# Mutating a Minibinder for a Streptomyces Recombinase Family Protein

The target is a recombinase family protein from Streptomyces, and the binder is a small designed protein.

Target sequence: MKTLLASTHLRPPARLGSRVTGGRPPALTAETPVQPTARIDTADLRARREADLDRALARLADAGTAVRVGRYSLVARHQDPTDRLAETQAMIHRRGWTAPITTFDEPGVRDPALRPQMARLFAALDADEIHGIVAVSQADICLLRDMYAHTLAILRARGGFLALARDEISS

Starting binder sequence: NSFFDLFTEEELKEMYREYAEVNGIEVNEERLEELVEIMKEAMKEVDEEQKEGKFTEFEYEDLFFDKFEERIEEFLQ

Both the structures of the complex and the verdicts on binding are computed predictions, not laboratory measurements.

## The N-terminal loop and the start of helix 1

The first mutant carries N1K. It ranks about level with the starting design, which stays the running best. Binder residue N1 sits at the tip of the N-terminal loop, where its backbone hydrogen-bonds to the target's R39. K1 gives up that bond and only grazes the target's P36. A positive lysine probably has little to gain near the positive R39. Elsewhere, the binder's E18 picks up a salt bridge with the target's R166, yet the overall prediction hardly moves.

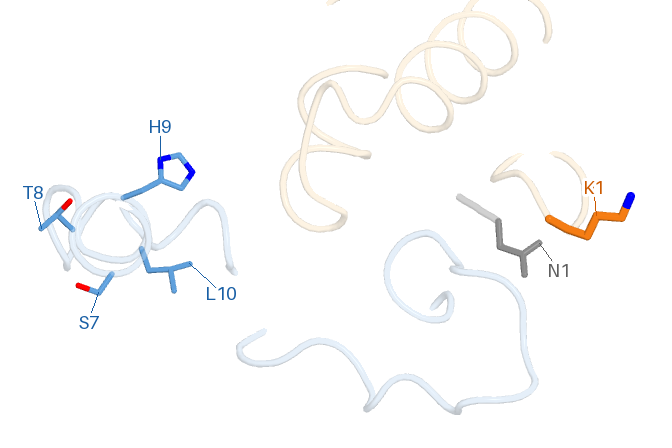
Close-up of N1K with the old side chain in gray, the new one in orange and the target's S7, T8, H9 and L10 in blue. Dashes in these pictures mark polar contacts in a single prediction; only those that persist from model to model count as bonds in the text.

The next mutant combines E11Y and V22T, both on helix 1 of the binder. It ranks far lower, so the starting design remains the running best. E11 lies against the target's I169 and S170, while V22 covers L74 and A139. With both mutations in place, the model no longer settles on a trustworthy placement, so there are no new contacts to read. One likely factor is polarity: threonine puts a hydroxyl where valine offered a purely nonpolar surface to L74 and A139. The two mutations are not separated here, so the blame cannot be divided.

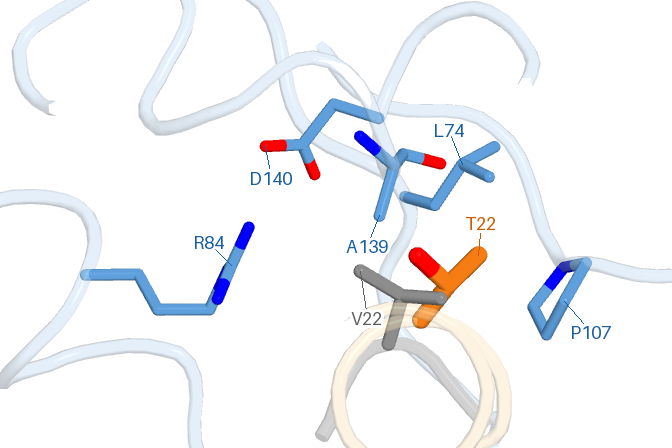
V22T laid onto the earlier design's pose, near the target's L74, R84, P107, A139 and D140.

The next mutant brings together L6K in the loop with E57P and D66V on helix 3. It is predicted to impair binding badly, and the starting design is kept. Before the change, L6 and E57 make only light contact, with the target's R145 and T37 respectively, while D66 forms a salt bridge with R110. The mutant has no reliable docked arrangement. Proline fits poorly inside a helix, so E57P may disturb helix 3 itself, though the other two mutations could contribute as well.

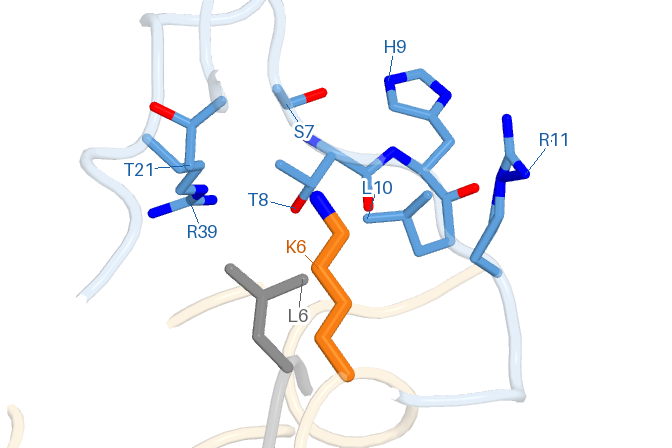
L6K laid onto the earlier design's pose, with the target's S7, T8, H9, L10, R11, T21 and R39.

## Position 22 and the contact face of helix 3

Next come V22I on helix 1 and F58S and D62T on helix 3. This mutant ranks higher and becomes the running best. I22 keeps the contacts with the target's L74 and A139 and extends to P107 and D140, and its backbone pairs with that of A76. S58 lightly touches D146, where F58 had no lasting contact. T62 gives up the salt bridge that D62 made with R110. The larger isoleucine probably covers more of the nonpolar surface than valine did, but the binder also shifts and the three mutations arrive together, so the gain belongs to the set.

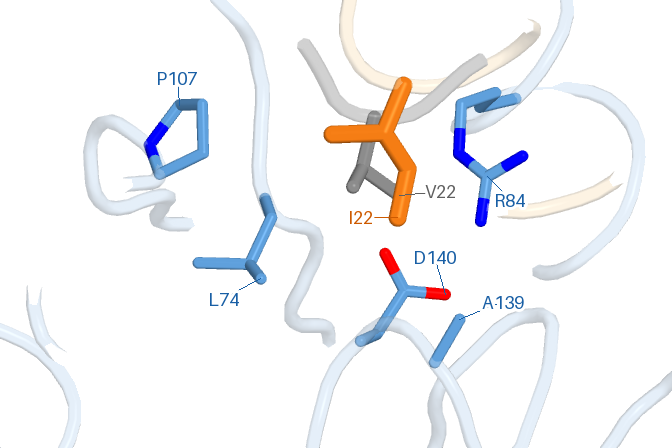
Close-up of V22I beside the target's L74, R84, P107, A139 and D140.

The next mutant joins F7W, E21Q, I22W and E61T. It ranks far lower, and the running best is unchanged. In that design, F7 rests against the target's R145, E21 forms salt bridges with R84 and R166, I22 fills the area around L74, P107 and A139, and E61 hydrogen-bonds to the backbone of R145 and D146. None of these can be followed into the mutant, because its predicted docking is too uncertain. Tryptophan is much bulkier than isoleucine and may not fit at position 22, but the fall cannot be pinned on any one of the four.

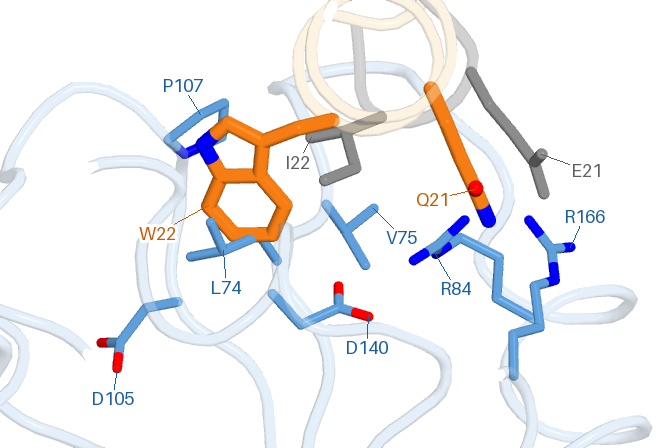
I22W and E21Q laid onto the earlier design's pose, with the target's L74, V75, R84, D105, P107, D140 and R166.

## Residue 7 in the loop and residue 61 on helix 3

This mutant carries F7Y, N28D and E61T. It is predicted to improve binding and becomes the running best. Y7 still lies on the target's R145, and its side chain now also hydrogen-bonds to that residue's backbone. The likely reason is simple: tyrosine has a hydroxyl group and phenylalanine does not. T61 exchanges E61's hydrogen bonds for contacts with R110, L144 and M147, while residue 28 touches nothing lasting before or after. As the binder shifts, E57 reaches D146 and M147 and S58 hydrogen-bonds to D111, but D66 loses its salt bridge with R110. The gain is shared by the set. It also shows that E61T can sit in a favorable design, despite its presence in the previous mutant.

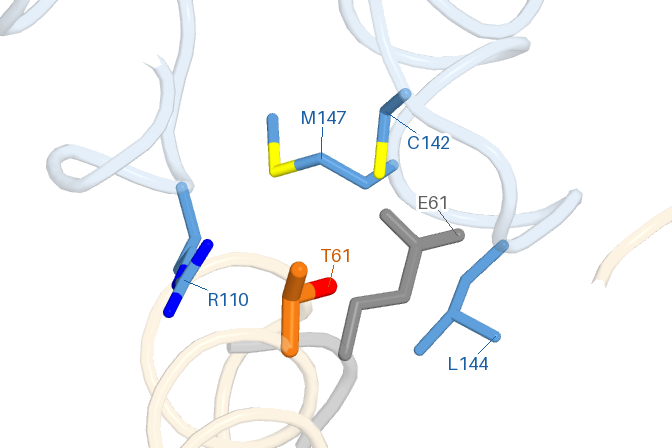
E61T, with the old binder laid onto the new pose, near the target's R110, C142, L144 and M147.

## Helix 1 along S137, A139 and I169

The next mutant carries E14Q and E18D on helix 1 and T61M on helix 3. It is computed to be strongly unfavorable, and the running best stays. Q14 keeps its predecessor's contact with the target's I169. D18 holds on to A139 but loses the hydrogen bond to S137 and the contact with I169, perhaps because aspartate is shorter than glutamate. M61 keeps L144 and loses R110 and M147. Y7's hydrogen bond to the backbone of R145 disappears too, although D66 regains its salt bridge with R110. Which mutation matters most is left open.

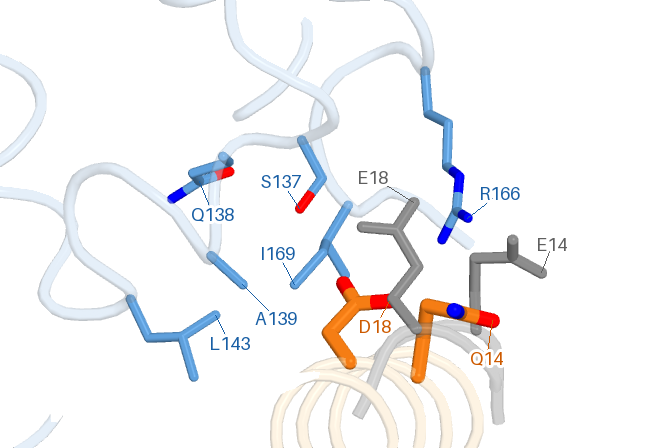
Close-up of E18D and E14Q beside the target's S137, Q138, A139, L143, R166 and I169.

Next, E18I, Y19E and I22E are made together, all on helix 1. The mutant ranks far lower, and the running best carries on. E18 had hydrogen-bonded to the target's S137 and touched A139 and I169, Y19 had brushed L143, and I22 had covered L74, P107 and A139. The model finds no dependable position for the altered binder. A charged glutamate at position 22 is probably a poor match for such a nonpolar patch, though its share of the loss is unknown.

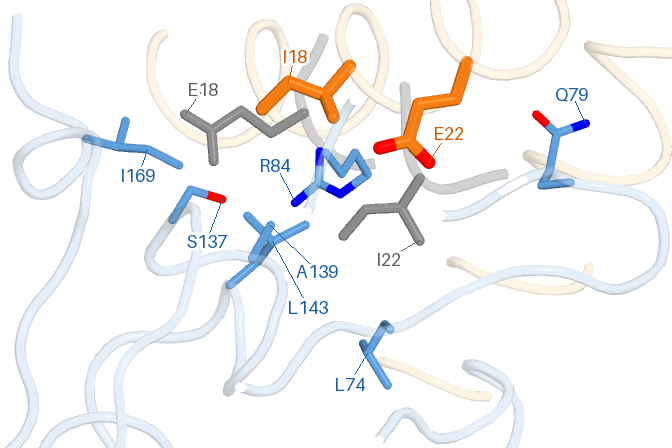
I22E and E18I laid onto the earlier design's pose, with the target's L74, Q79, R84, S137, A139, L143 and I169.

The next mutant has a single mutation, E14Q. It ranks higher and becomes the running best, and here the gain can be credited to the one change. Q14 lies against the target's I169 just as E14 did. Glutamine has no charge, which may suit a nonpolar neighbor better. The binder also shifts, so that F3 now rests on L144 while E18 loses its contact with A139.

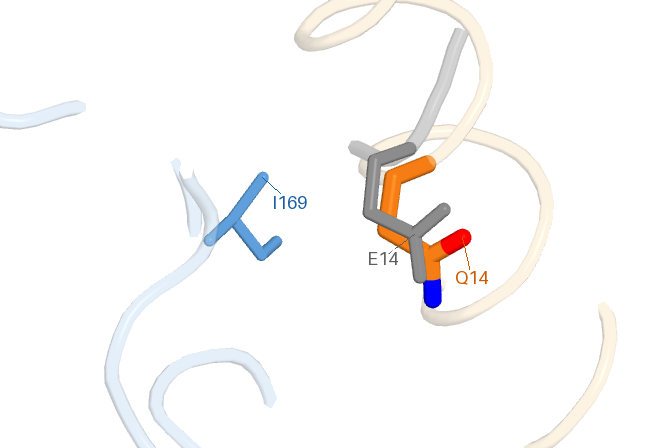
Close-up of E14Q beside the target's I169.

The next mutant pairs E18D with E30D. It is expected to hurt binding, and the running best is kept. E18 hydrogen-bonds to the target's S137, forms a salt bridge with R166 and lies on I169. D18 loses all of these and touches A139 instead, as might be expected of a shorter side chain. Residue 30, on helix 2, has no lasting contact in either version. F3 leaves L144 and Y7 loses its hydrogen bond to the backbone of R145, while D66 regains R110.

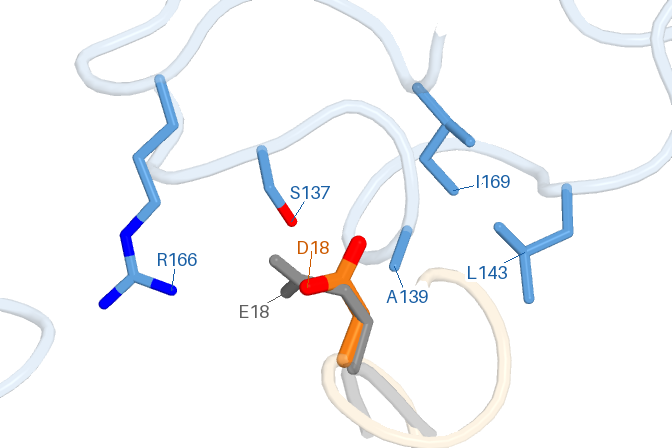
Close-up of E18D from the pair with E30D, near the target's S137, A139, L143, R166 and I169.

Now E18D is made alone. It ranks about the same as the running best, which stays in place. D18 again gives up S137, R166 and I169 for A139. In partial exchange, E11 reaches I169 and Y19 reaches L143, while F3 and F65 both leave L144. These offsetting changes may be why the prediction barely moves. Set beside the previous mutant, this result suggests that the drop there depended on E30D or on the combination, though no contact at residue 30 explains it.

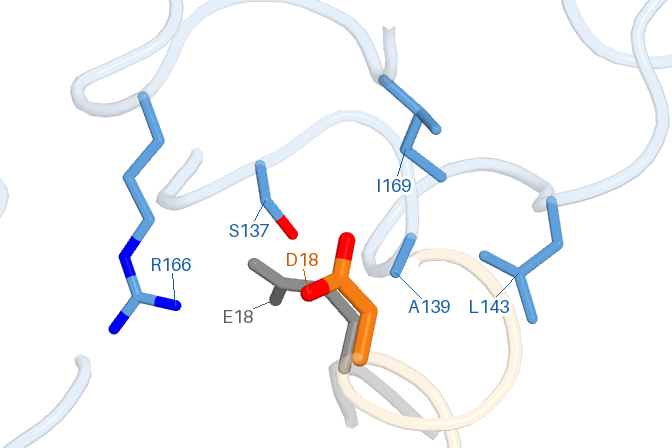
Close-up of E18D made alone, with the target's S137, A139, L143, R166 and I169.

The next mutant combines N1A, E18Q and F65L. It ranks far lower, and the running best is retained. Q18 still hydrogen-bonds to the target's S137 and adds a side-chain hydrogen bond to the backbone of A139, but an uncharged glutamine cannot keep the salt bridge with R166. That loss alone is a weak explanation, since E18D loses the same bridge and holds level. A1 skims P36, and L65 keeps R110 and L144 but not L143. F3 also leaves L144, and S58 loses its hydrogen bond to D111. The contacts do not fully account for so large a fall.

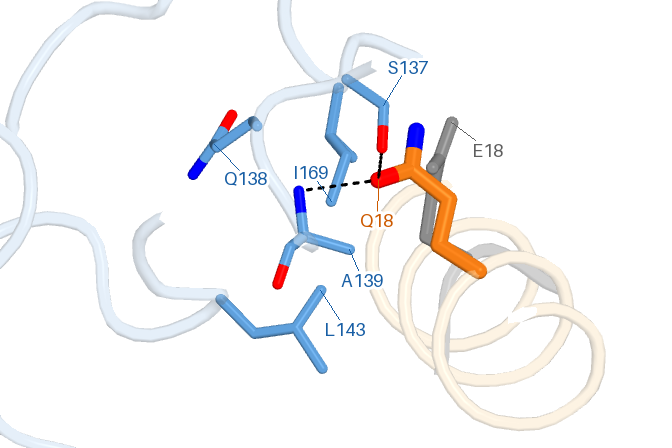
E18Q, with the old binder laid onto the new pose, near the target's S137, Q138, A139, L143 and I169.

## From the loop to helix 3: residues 3, 21, 22 and 57

The next mutant carries F3V, E21Q, I22V and E69D. It is predicted to diminish binding sharply, and the running best stays. V3 leaves the target's L144 and only grazes P36. Q21 keeps a hydrogen bond to R166 but loses the salt bridges with R84 and R166. V22 retains A139 alone, without L74, P107 or D140, which is plausible for a smaller side chain. D69 preserves the salt bridge with R110. Contacts made by E11, M15 and E18 weaken as well, so the loss is spread along helix 1 and no single mutation can be held responsible.

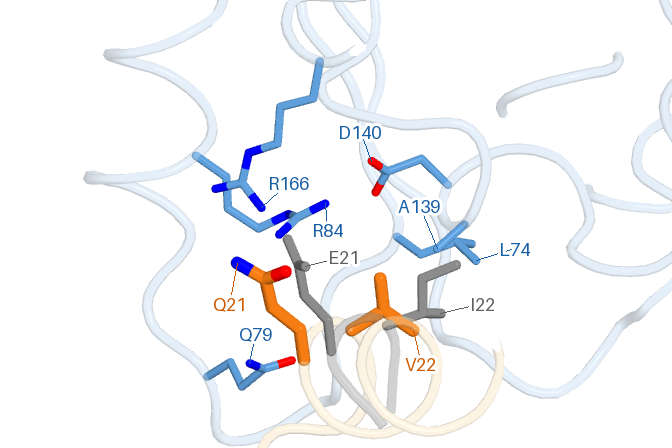
I22V and E21Q, with the old binder laid onto the new pose, near the target's L74, Q79, R84, A139, D140 and R166.

Next come I22K and N23W on helix 1 and S58N on helix 3. The mutant ranks far lower, leaving the running best as it was. Until now I22 has covered the target's L74, P107 and A139, N23 has lightly touched the same neighborhood, and S58 has hydrogen-bonded to D111. The prediction gives no believable arrangement for the replacements. Lysine's charge is probably unwelcome against the nonpolar residues around position 22, but N23W and S58N are not tested apart from it.

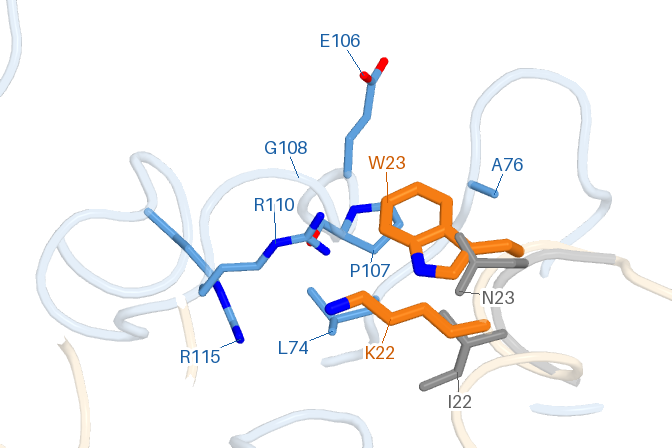
I22K and N23W laid onto the earlier design's pose, with the target's L74, A76, E106, P107, G108, R110 and R115.

The next mutant joins F3M in the loop with E57L on helix 3. It is computed to be favorable and becomes the running best. M3 holds the same contact with the target's L144 that F3 had. L57 keeps D146 and M147 and adds V34 and H150. Replacing a negative side chain beside the negative D146 with a nonpolar one likely helps, and it also suits V34 and M147. T61 loses L144 along the way. The two mutations share the credit.

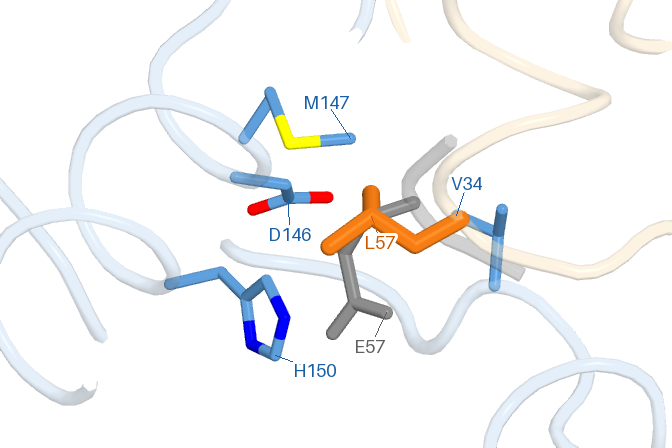
E57L, with the old binder laid onto the new pose, near the target's V34, D146, M147 and H150.

This mutant carries L6G, L35I, Y60Q and F65L. It ranks higher and becomes the running best. On the face of it, contacts are lost: G6 barely meets the target's R145 where L6 had lain on T37 and A38, Q60 leaves V34, and L65 keeps R110 but not L143 or L144. Residue 35, on helix 2, has no lasting contact either way. Against that, M3 gains D146, F4 gains L144 and E18 gains A139. These contacts do not clearly explain the improvement. F65L also appeared in a mutant that fell far, so its effect seems to depend on its company.

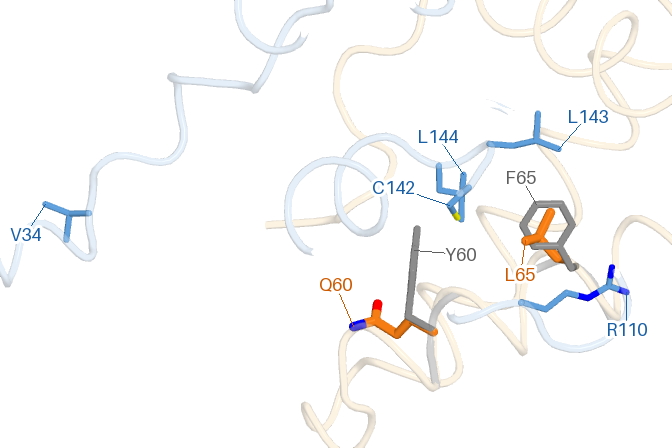
Close-up of F65L and Y60Q beside the target's V34, R110, C142, L143 and L144.

## The acidic pair on helix 1

The next mutant makes E18R and E21Q. It ranks far lower, and the running best stands. E18 hydrogen-bonds to the target's S137 and forms a salt bridge with R166, and E21 forms salt bridges with both R84 and R166. The mutant's docking cannot be predicted with confidence. Arginine at position 18 would set a positive charge near the positive R166, a likely source of repulsion, while glutamine at 21 removes a negative one. Their separate effects are not known.

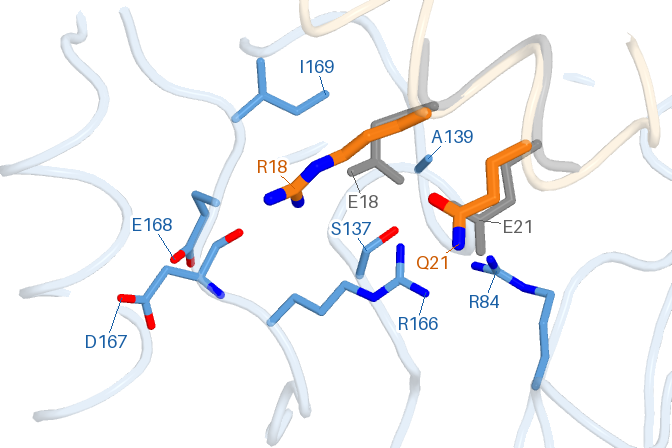
E18R and E21Q laid onto the earlier design's pose, with the target's R84, S137, A139, R166, D167, E168 and I169.

## The final design

The overall best is the mutant that added L6G, L35I, Y60Q and F65L, and it is predicted to bind far better than the starting design.

Final binder sequence: NSMFDGYTEEELKQMYREYAEINGIEVDEERLEEIVEIMKEAMKEVDEEQKEGKFTLSEQTTLFLDKFEERIEEFLQ

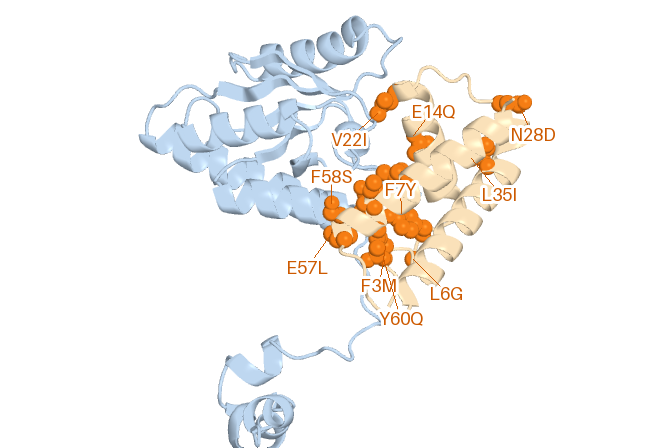
The whole final complex, with the target in pale blue, the binder in pale orange and the side chains that differ from the start as orange spheres.

## What this target wants from a binder

The predictions favor a nonpolar side chain of middling size at binder position 22, facing the target's L74, P107 and A139. Isoleucine serves there in every improved design, while threonine, tryptophan, glutamate, valine and lysine each appear in mutants that fall far, always alongside other mutations.

Nearby, the target's R84 and R166 call for negative charge. Glutamate at 21 is the safer choice, since every set containing E21Q falls far, though it is never tested alone. Glutamate at 18 also suits S137 and R166. Aspartate alone is tolerated there, whereas isoleucine, glutamine and arginine occur only in sets that do badly. At 14, beside I169, neutral glutamine is favored over glutamate, and this is the clearest single-mutation lesson.

On helix 3, the surface around L144, D146 and M147 appears to accept leucine at 57 and threonine at 61. Proline at 57 and methionine at 61 are best avoided, with the caution that neither is isolated. Acids at 66 and 69 can pair with R110, but the bridge from 66 comes and goes even among improved designs, so it looks helpful rather than essential.

In the loop, tyrosine at 7 can both lie on R145 and hydrogen-bond to its backbone, and methionine at 3 can cover L144. Both come from favorable sets, not solo tests. Broadly, the predictions favor nonpolar side chains against nonpolar patches and acids opposite arginines, and they warn against placing charge or excess bulk at position 22.